User: The target is cytochrome c551 from Staphylococcaceae, possibly just one domain of it, and the binder is an 89-residue minibinder.

Target sequence: MKLKPGIISLVALSTIIFAGCGGSSGDKKTEEYSSKGEELFKNNSCVSCHGKDLEGASGPSLKKVGSKLSQSEIEKIINEGKGSMPSKVLEGKDAKEVAKWLSEQK

Starting design: SVMEMARVVKKLNRKQLRRLRRILKRTTEPKYMMPLDYLLALVDQYNQQGGRSKKLDRKILRVLREMKRKYPDFYPILEREARRVAQQQ

Predicted starting complex, target first:
């Protein structure tokens, strides 16, 4: 009996509470992330240097990077590194997705 | 070796990682802080995932090799301070 409190409550509550969820309540029309690129950026090591909101830290601000660099230029930097930025922080499809999202930051 | 260095840094808990960062920030050039912050974030993430991620392990090795190659003056300092912090529990 007592060993199953986590079984019944979490699953059932998730389905019912969906409509009134805090933080995302009423505005569920947008995902937490606008794209896969944003998700990858915010859930990987990128934020340690560039900040969660692209404000910069040990690395430069990326807030207007899409106005300065094309998607392909950003992808090249992610793959090859630049200056103090290490190479291959992301690779392949993930690098393309992040570069696409960053190219939209103007 | 880079493999031994990876084993040393992977032993560091979050408190030790913060201490290592603080020491190196005060005693080395700012240009080393991006690759250092990337390394420390990878190690912290590796440990948060239970020390089992082969992907993160490979990334830790790769950045250490790159740092050794690109920053030969910094890498021995990083190695020395990481070992000291690991011993200070």
């Amino acid at each position: 009996m007592k060993l199953k409190p986590g079984i019944i409550s979490l699953v059932a509550l998730s389905t019912i509470i969906f409509a009134g969820c805090g933080g995302s309540s009423g505005d569920k029309k947008t995902e937490e992330y606008s794209s896969k690129g944003e998700e990858l950026f915010k859930n990987n090591s990128c934020v340690s240097c560039h900040g969660k909101d692209l404000e910069g830290a040990s690395g430069p601000s990326l807030k207007k990077v899409g106005s300065k660099l094309s998607q392909s230029e950003i992808e090249k930097i992610i793959n090859e590194g630049k200056g103090s930025m290490p190479s291959k922080v992301l690779e392949g499809k993930d690098a393309k997705e992040v570069a696409k999202w960053l190219s939209e930051q103007k | 070796s880079v493999m031994e260095m990876a084993r040393v840094v992977k032993k560091l808990n979050r408190k030790q990682l913060r201490r290592l960062r603080r020491i190196l920030k005060r005693t080395t050039e700012p240009k080393y802080m991006m690759p250092l912050d990337y390394l420390l974030a990878l190690v912290d993430q590796y440990n948060q995932q239970g020390g089992r991620s082969k992907k993160l392990d490979r990334k830790i090795l790769r950045v250490l090799r790159e740092m050794k190659r690109k920053y030969p003056d910094f890498y021995p300092i990083l190695e020395r301070e990481a070992r000291r912090v690991a011993q200070q529990q």

Where does the binder sit?

Reply: The target's site combines helical residues around S45 and C49 with loops at S58 to P60 and G83 to E91. Binder helix 3 lays M34, P35 and Y38 against it, while K31 and D37 form hydrogen bonds. Helix 4 follows the longer loop with K59, R62, V63, E66 and K70. All structures and binding outcomes here are computed, not measured.

User: Is binding preserved with R62->E and Y71->H?

Reply: Yes, predicted binding is essentially preserved. Binder R62 packs on target K88 and forms a salt bridge with E91, whereas E62 puts like charges together. H71 loses a marginal contact with target G83 and S84. A new hydrogen bond from binder K59 to the K88 backbone may compensate. The starting design remains the current lead.

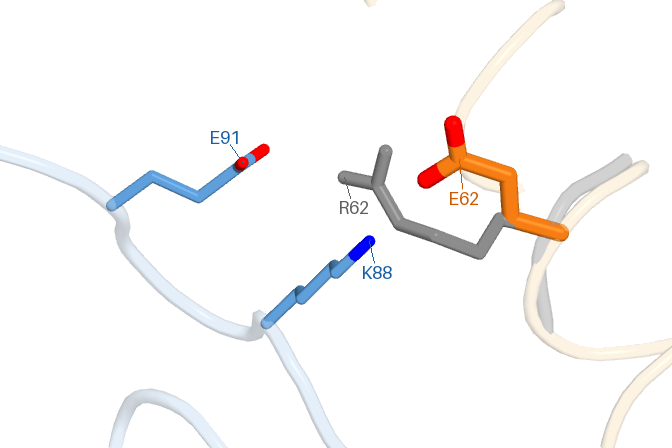
R62->E near target K88 and E91, with the old side chain gray, the new one orange and target residues blue. In every panel, a dashed line is a polar contact in that particular model; the discussion ignores those that don't recur across predictions.

User: Rate D37->E with Y38->H: helps, hurts, or neutral?

Reply: It hurts predicted binding. In the current lead, D37 hydrogen-bonds to target S58, and Y38 rests on S45, P86 and V89. The variant has no reliable placement, so its contacts are unknown, and neither mutation can be singled out.

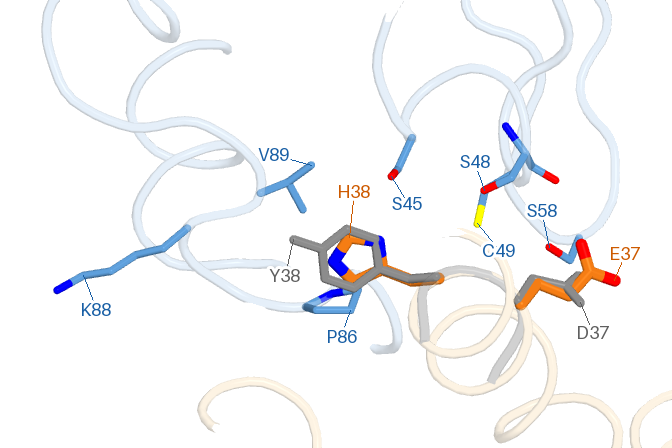
Y38->H and D37->E, overlaid on the current lead's pose, near target S45, S58, P86 and V89.

User: What is the expected outcome of D37->F, K59->G, R62->M and E66->D?

Reply: Probably much weaker binding, with no dependable pose. These binder positions supply polar links to target S58, the V89 backbone, E91 and S87, respectively. Phenylalanine, glycine and methionine cannot reproduce those side-chain bonds, and aspartate has less reach than glutamate, so the losses may add up.

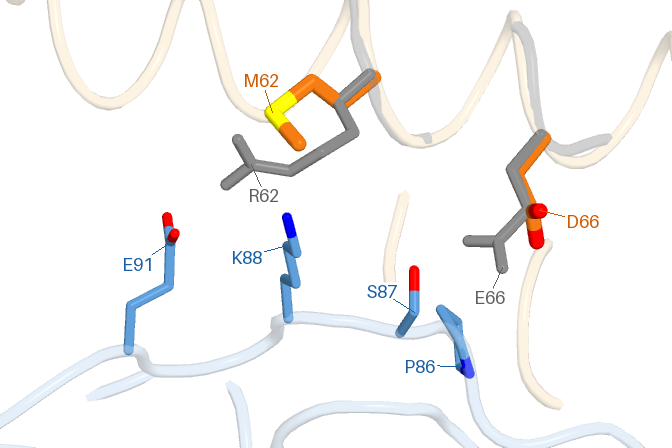
E66->D and R62->M, overlaid on the current lead's pose, near target P86, S87, K88 and E91.

User: Does binding survive K31->Q, K55->F and E66->K?

Reply: No, it is predicted to fall sharply, and the docking becomes uncertain. Binder K31 bonds to target S84 through its backbone, and K55 only grazes D94. E66 hydrogen-bonds to both the side chain and backbone of target S87. Lysine cannot accept hydrogen bonds as glutamate does, which is one possible cause.

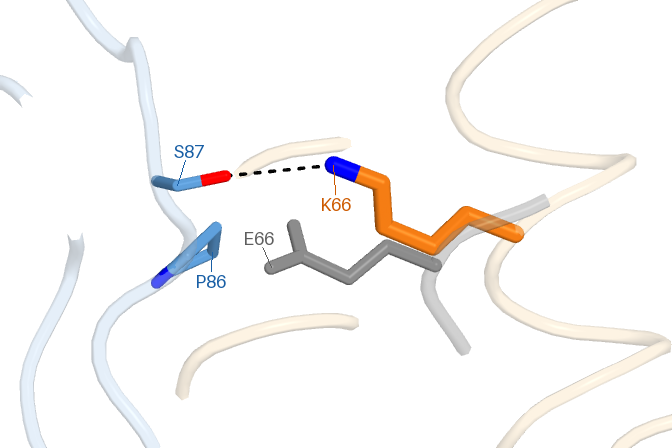
E66->K beside target P86 and S87.

User: How do K25->A and V63->L rate?

Reply: Neutral, by prediction. Binder position 25 makes no lasting target contact either way. Leucine packs on target P86 as valine does, and binder E66 also settles against that proline. The extra bulk seems tolerated but unrewarded, so the current lead stays.

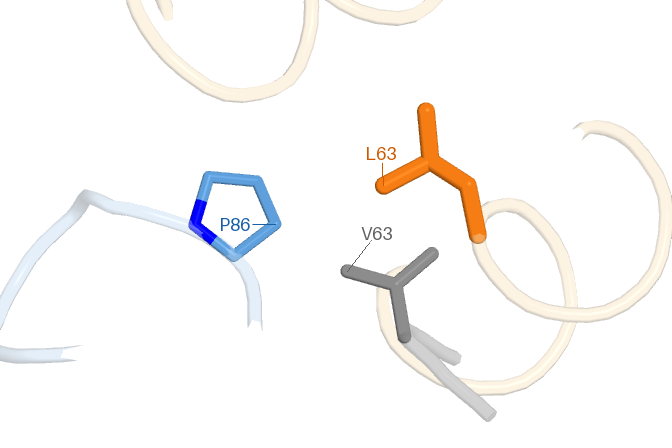
V63->L beside target P86.

User: What should I expect from Q45->K and K55->L?

Reply: Probably improved binding. Binder Q45 only brushes target N43 and S45, but K45 hydrogen-bonds to N44 and the N43 backbone, plausibly because its longer chain reaches those oxygens. L55 gives up a faint contact with target D94, and binder R58 gains a salt bridge with E91. Both mutations carry forward into the new current lead.

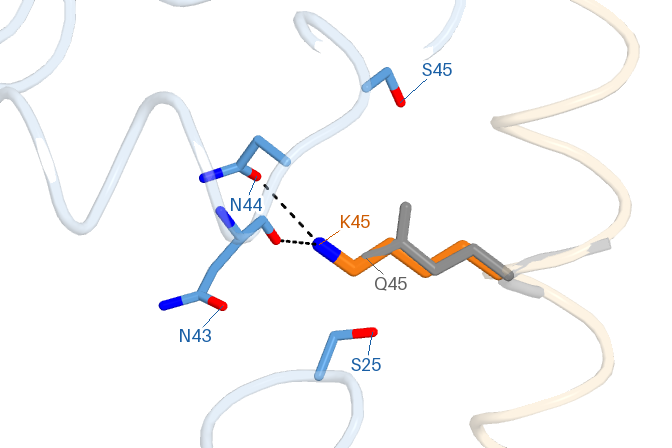
Q45->K near target N43, N44 and S45.

User: Is binding preserved with L61->K and Y71->M?

Reply: No, predicted binding is reduced. Neither new residue holds a target contact, and Y71's light touch on target G83 and S84 disappears. Binder K45, R58 and K70 also lose their links to target N44, E91 and the G83 backbone, suggesting an indirect shift in how the helices sit.

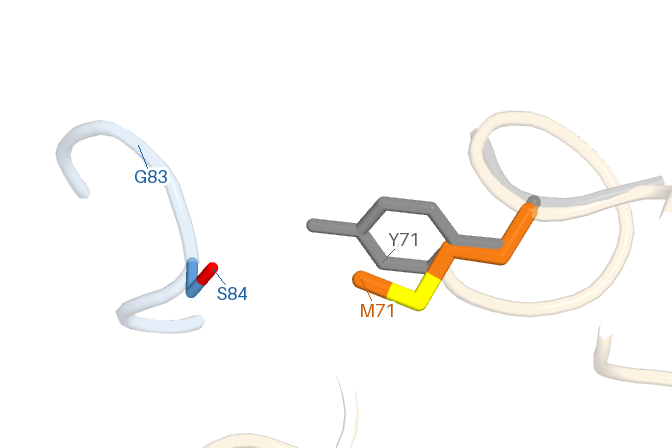
Y71->M near target G83 and S84.

User: Rate Y38->H, E66->W and K68->R.

Reply: They help in the prediction. H38 keeps the packing on target P86 and V89 and adds a hydrogen bond to S45. W66 trades the bonds to target S87 for packing across S84, M85 and P86, a stretch that plausibly suits a broad ring. R68 has no steady target contact. Binder Y71 gains a hydrogen bond to S84, while K45 loses its bond to N44 and K70 its bond to G83. This becomes the current lead, and it suggests that histidine alone does not explain the earlier loss with D37->E.

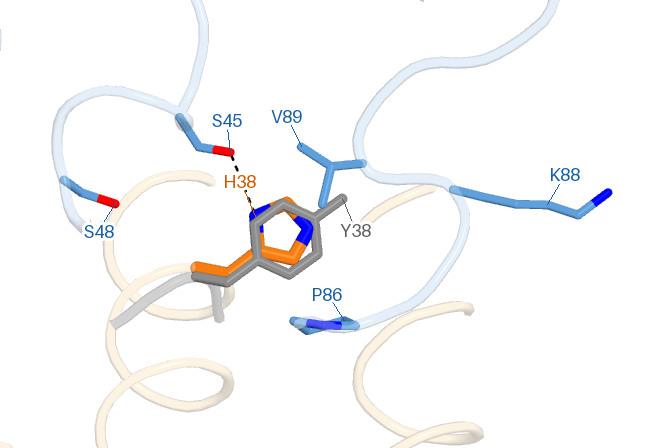
Y38->H near target S45, P86 and V89.

User: What is the expected outcome of M34->Q and R62->K?

Reply: Probably greatly diminished binding, with no trustworthy pose. Binder M34 nestles among target C49, S58, G59, S84 and M85, where a polar amide may fit poorly beside the sulfur-containing side chains. K62 keeps the charge that pairs with target E91, and an earlier design tolerates even glutamate there, so M34->Q is the likelier cause.

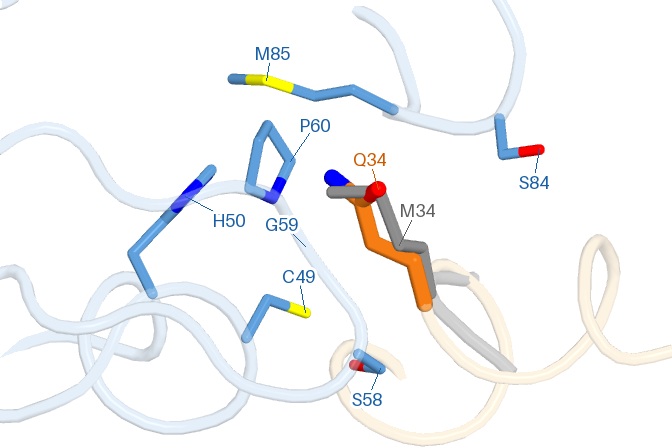
M34->Q, overlaid on the current lead's pose, among target C49, S58, G59, S84 and M85.

User: Does binding hold with T28->S, N47->Q and I77->V?

Reply: Yes, it is computed to be about the same. These are conservative swaps in a binder loop, helix 3 and helix 5, and none engages the target before or after. They are not kept.

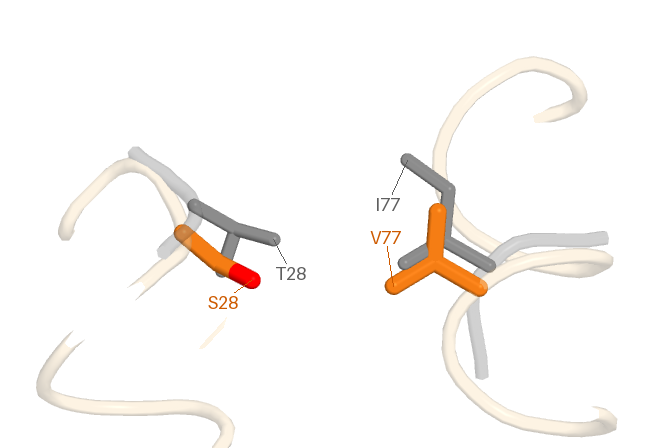
T28->S and I77->V, with no target residue close enough to draw.

User: Do K31->F and D37->F help or hurt?

Reply: They hurt badly, and the prediction finds no convincing placement. Binder K31's backbone bond to target S84 could in principle survive a new side chain. F37, however, replaces a small hydrogen-bonding group with a bulky nonpolar ring beside target S58. Either mutation could contribute.

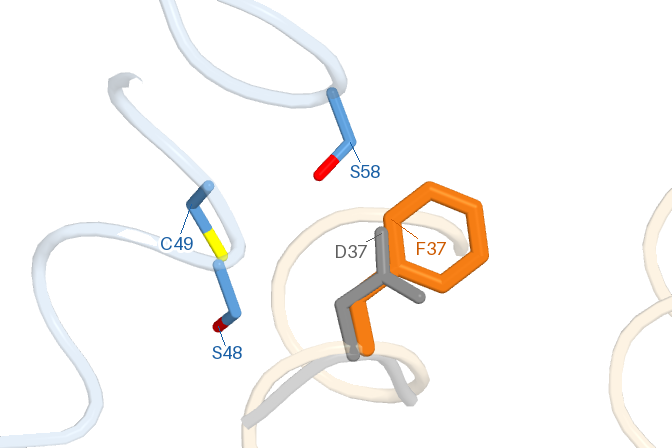
D37->F, overlaid on the current lead's pose, near target S48, C49 and S58.

User: What is expected of K31->R, M33->W and D37->N?

Reply: Probably far weaker binding, without a settled pose. R31 keeps the charge at the position bonded to target S84, W33 adds bulk where methionine skims S58, and N37 removes the charge from S58's bonding partner. Aspartate itself may matter, though the accompanying mutations leave that unproven.

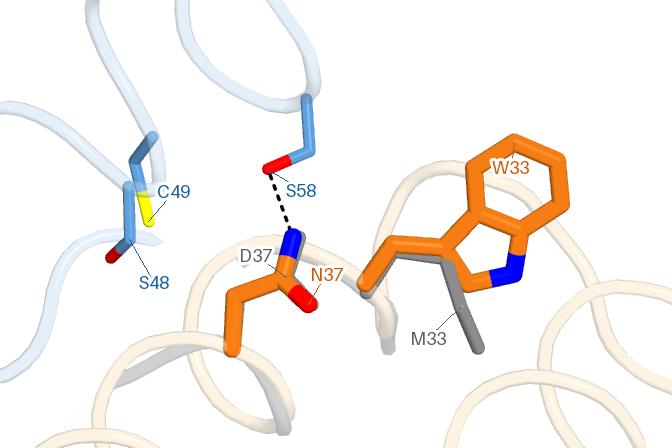
D37->N and M33->W near target S48, C49 and S58.

User: Is binding preserved with D37->Y, A41->L, R58->D and R62->Q?

Reply: No, predicted binding drops steeply and the placement is unresolved. Y37 and L41 put larger groups where small binder residues meet target S58 and S45, which may crowd the interface. Replacing both arginines also removes their salt bridges with target E91.

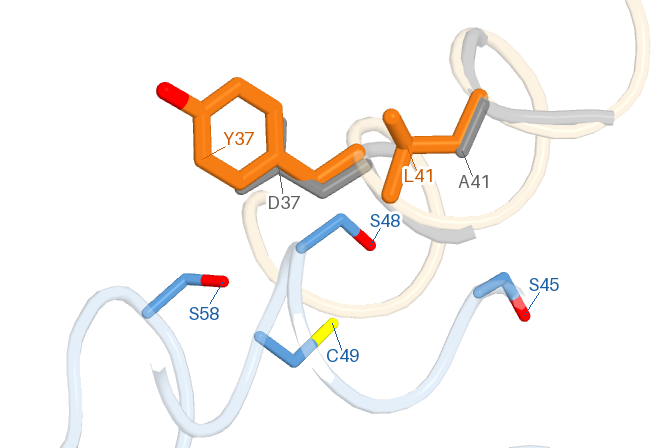
A41->L and D37->Y, overlaid on the current lead's pose, near target S45, S48, C49 and S58.

User: Rate E29->P, H38->Y, L55->K and W66->E.

Reply: The set hurts predicted binding greatly. Three mutations restore starting residues: Y38 packs without the hydrogen bond to target S45, K55 grazes D94, and E66 bonds to S87 instead of covering S84 to P86. Binder K70 regains its bond to G83, but Y71 loses its bond to S84. This fits the idea that H38 and W66 are useful, although P29, which makes no steady target contact, could also distort its loop.

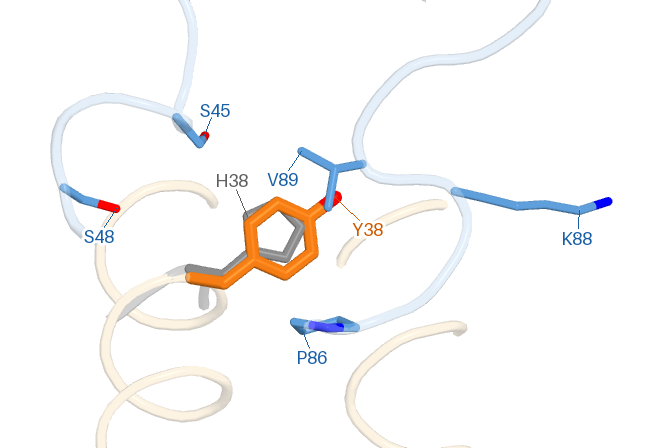
H38->Y near target S45, P86 and V89.

User: What is the likely outcome of K31->N, K45->E, K59->Y and W66->M?

Reply: Probably much poorer binding, with no reliable docking. E45 cannot donate lysine's hydrogen bond to the target N43 backbone, and M66 offers less flat surface to S84 through P86. Binder K31's backbone bond to S84 and K59's slight contact with N44, V89 and L90 may be disturbed too.

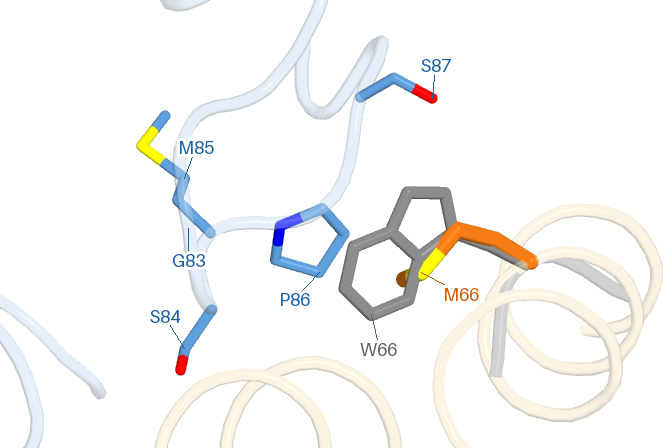
W66->M, overlaid on the current lead's pose, along target G83 to S87.

User: Does binding persist with P35->E, A41->Q and V63->F?

Reply: No, a large loss is predicted, and the pose is uncertain. These compact binder residues rest on target S84, S45 and P86, respectively. Every replacement is larger, so crowding is plausible, even though leucine fits at 63 in an earlier design.

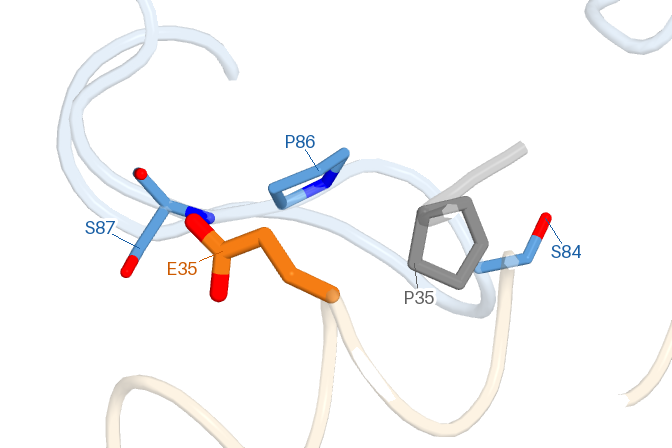
P35->E near target S84, P86 and S87.

User: How do M34->H, A41->V, R58->A and R62->V rate?

Reply: They hurt predicted binding severely, leaving no clear pose. H34 puts a rigid polar ring where flexible methionine fits against target C49 and M85. V41 adds a branch beside target S45, and both salt bridges to E91 become impossible. The blame cannot be divided.

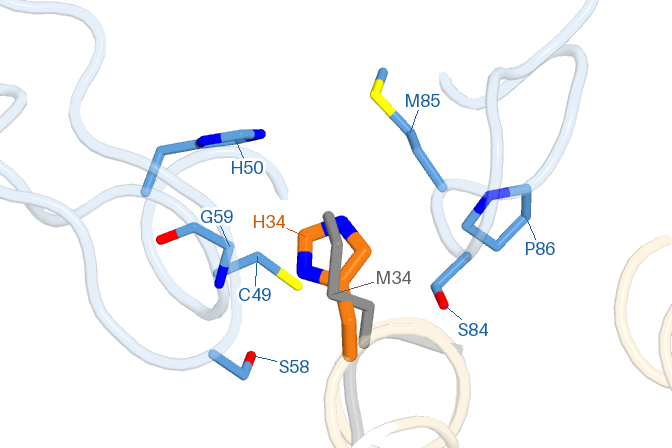
M34->H, overlaid on the current lead's pose, near target C49, S58, G59, S84 and M85.

User: What should I expect from A41->H and W66->M?

Reply: Probably much diminished binding, again without a dependable placement. Histidine may be too large for alanine's spot against target S45, while methionine may not replace tryptophan's coverage of S84, M85 and P86.

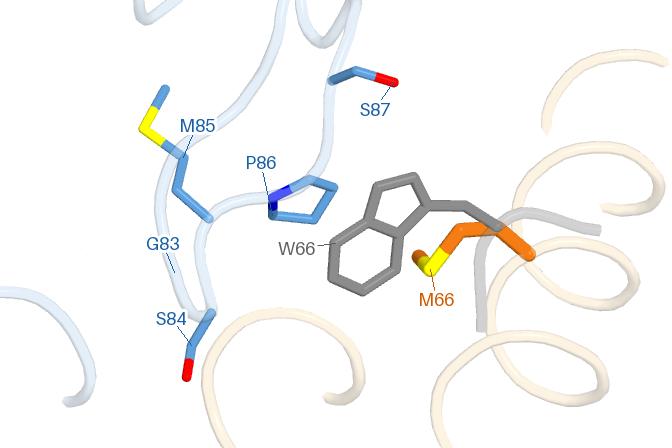
W66->M beside target G83 to S87.

User: Is binding preserved with L17->R, Q48->R, V63->A and D73->E?

Reply: Preserved and improved, according to the prediction. Binder positions 17, 48 and 73 have no steady target contact before or after, and A63 gives up the packing on target P86. The one gain is a backbone hydrogen bond between binder D37 and target S48. A smaller residue at 63 might let the helices settle, but the contacts do not really explain the improvement. All four mutations are kept.

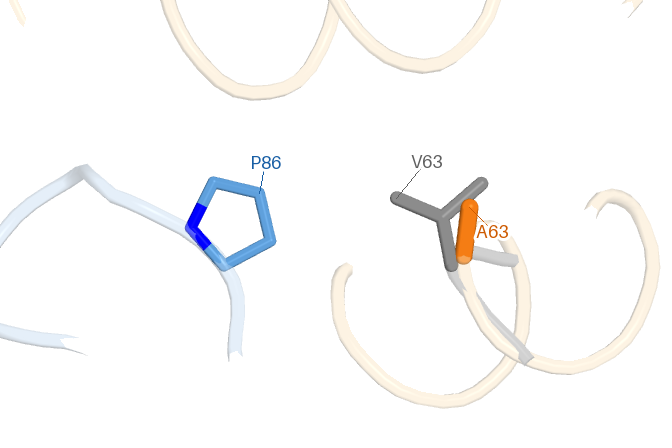
V63->A beside target P86.

User: Which design is best overall, and what does this target want?

Reply: That last design is best, with a confidently modelled interface and far better predicted binding than the start. It carries L17->R, Y38->H, Q45->K, Q48->R, K55->L, V63->A, E66->W, K68->R and D73->E.

Final design: SVMEMARVVKKLNRKQRRRLRRILKRTTEPKYMMPLDHLLALVDKYNRQGGRSKLLDRKILRALRWMRRKYPEFYPILEREARRVAQQQ

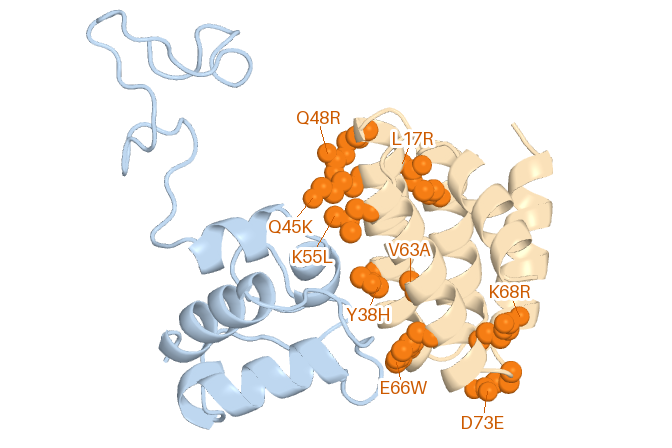
The final complex, with the target pale blue, the binder pale orange and side chains that differ from the start as orange spheres.

Reply: The predictions favor a flexible, nonpolar M34 against target C49 and M85, with compact P35 and A41 against S84 and S45. Around them, they favor hydrogen-bonding partners: D37 for target S58 and S48, H38 for S45, K45 for the N43 backbone, and Y71 and the K31 backbone for S84. A broad aromatic W66 covers target S84 to P86. Binder R62 pairs with E91, though that bridge appears dispensable in the starting design, and position 63 need not touch P86.

They disfavor polar replacements at binder position 34, bulk at 41, replacing D37 or K31, and giving up W66. Since every design changes several residues together, these preferences are inferences from combinations.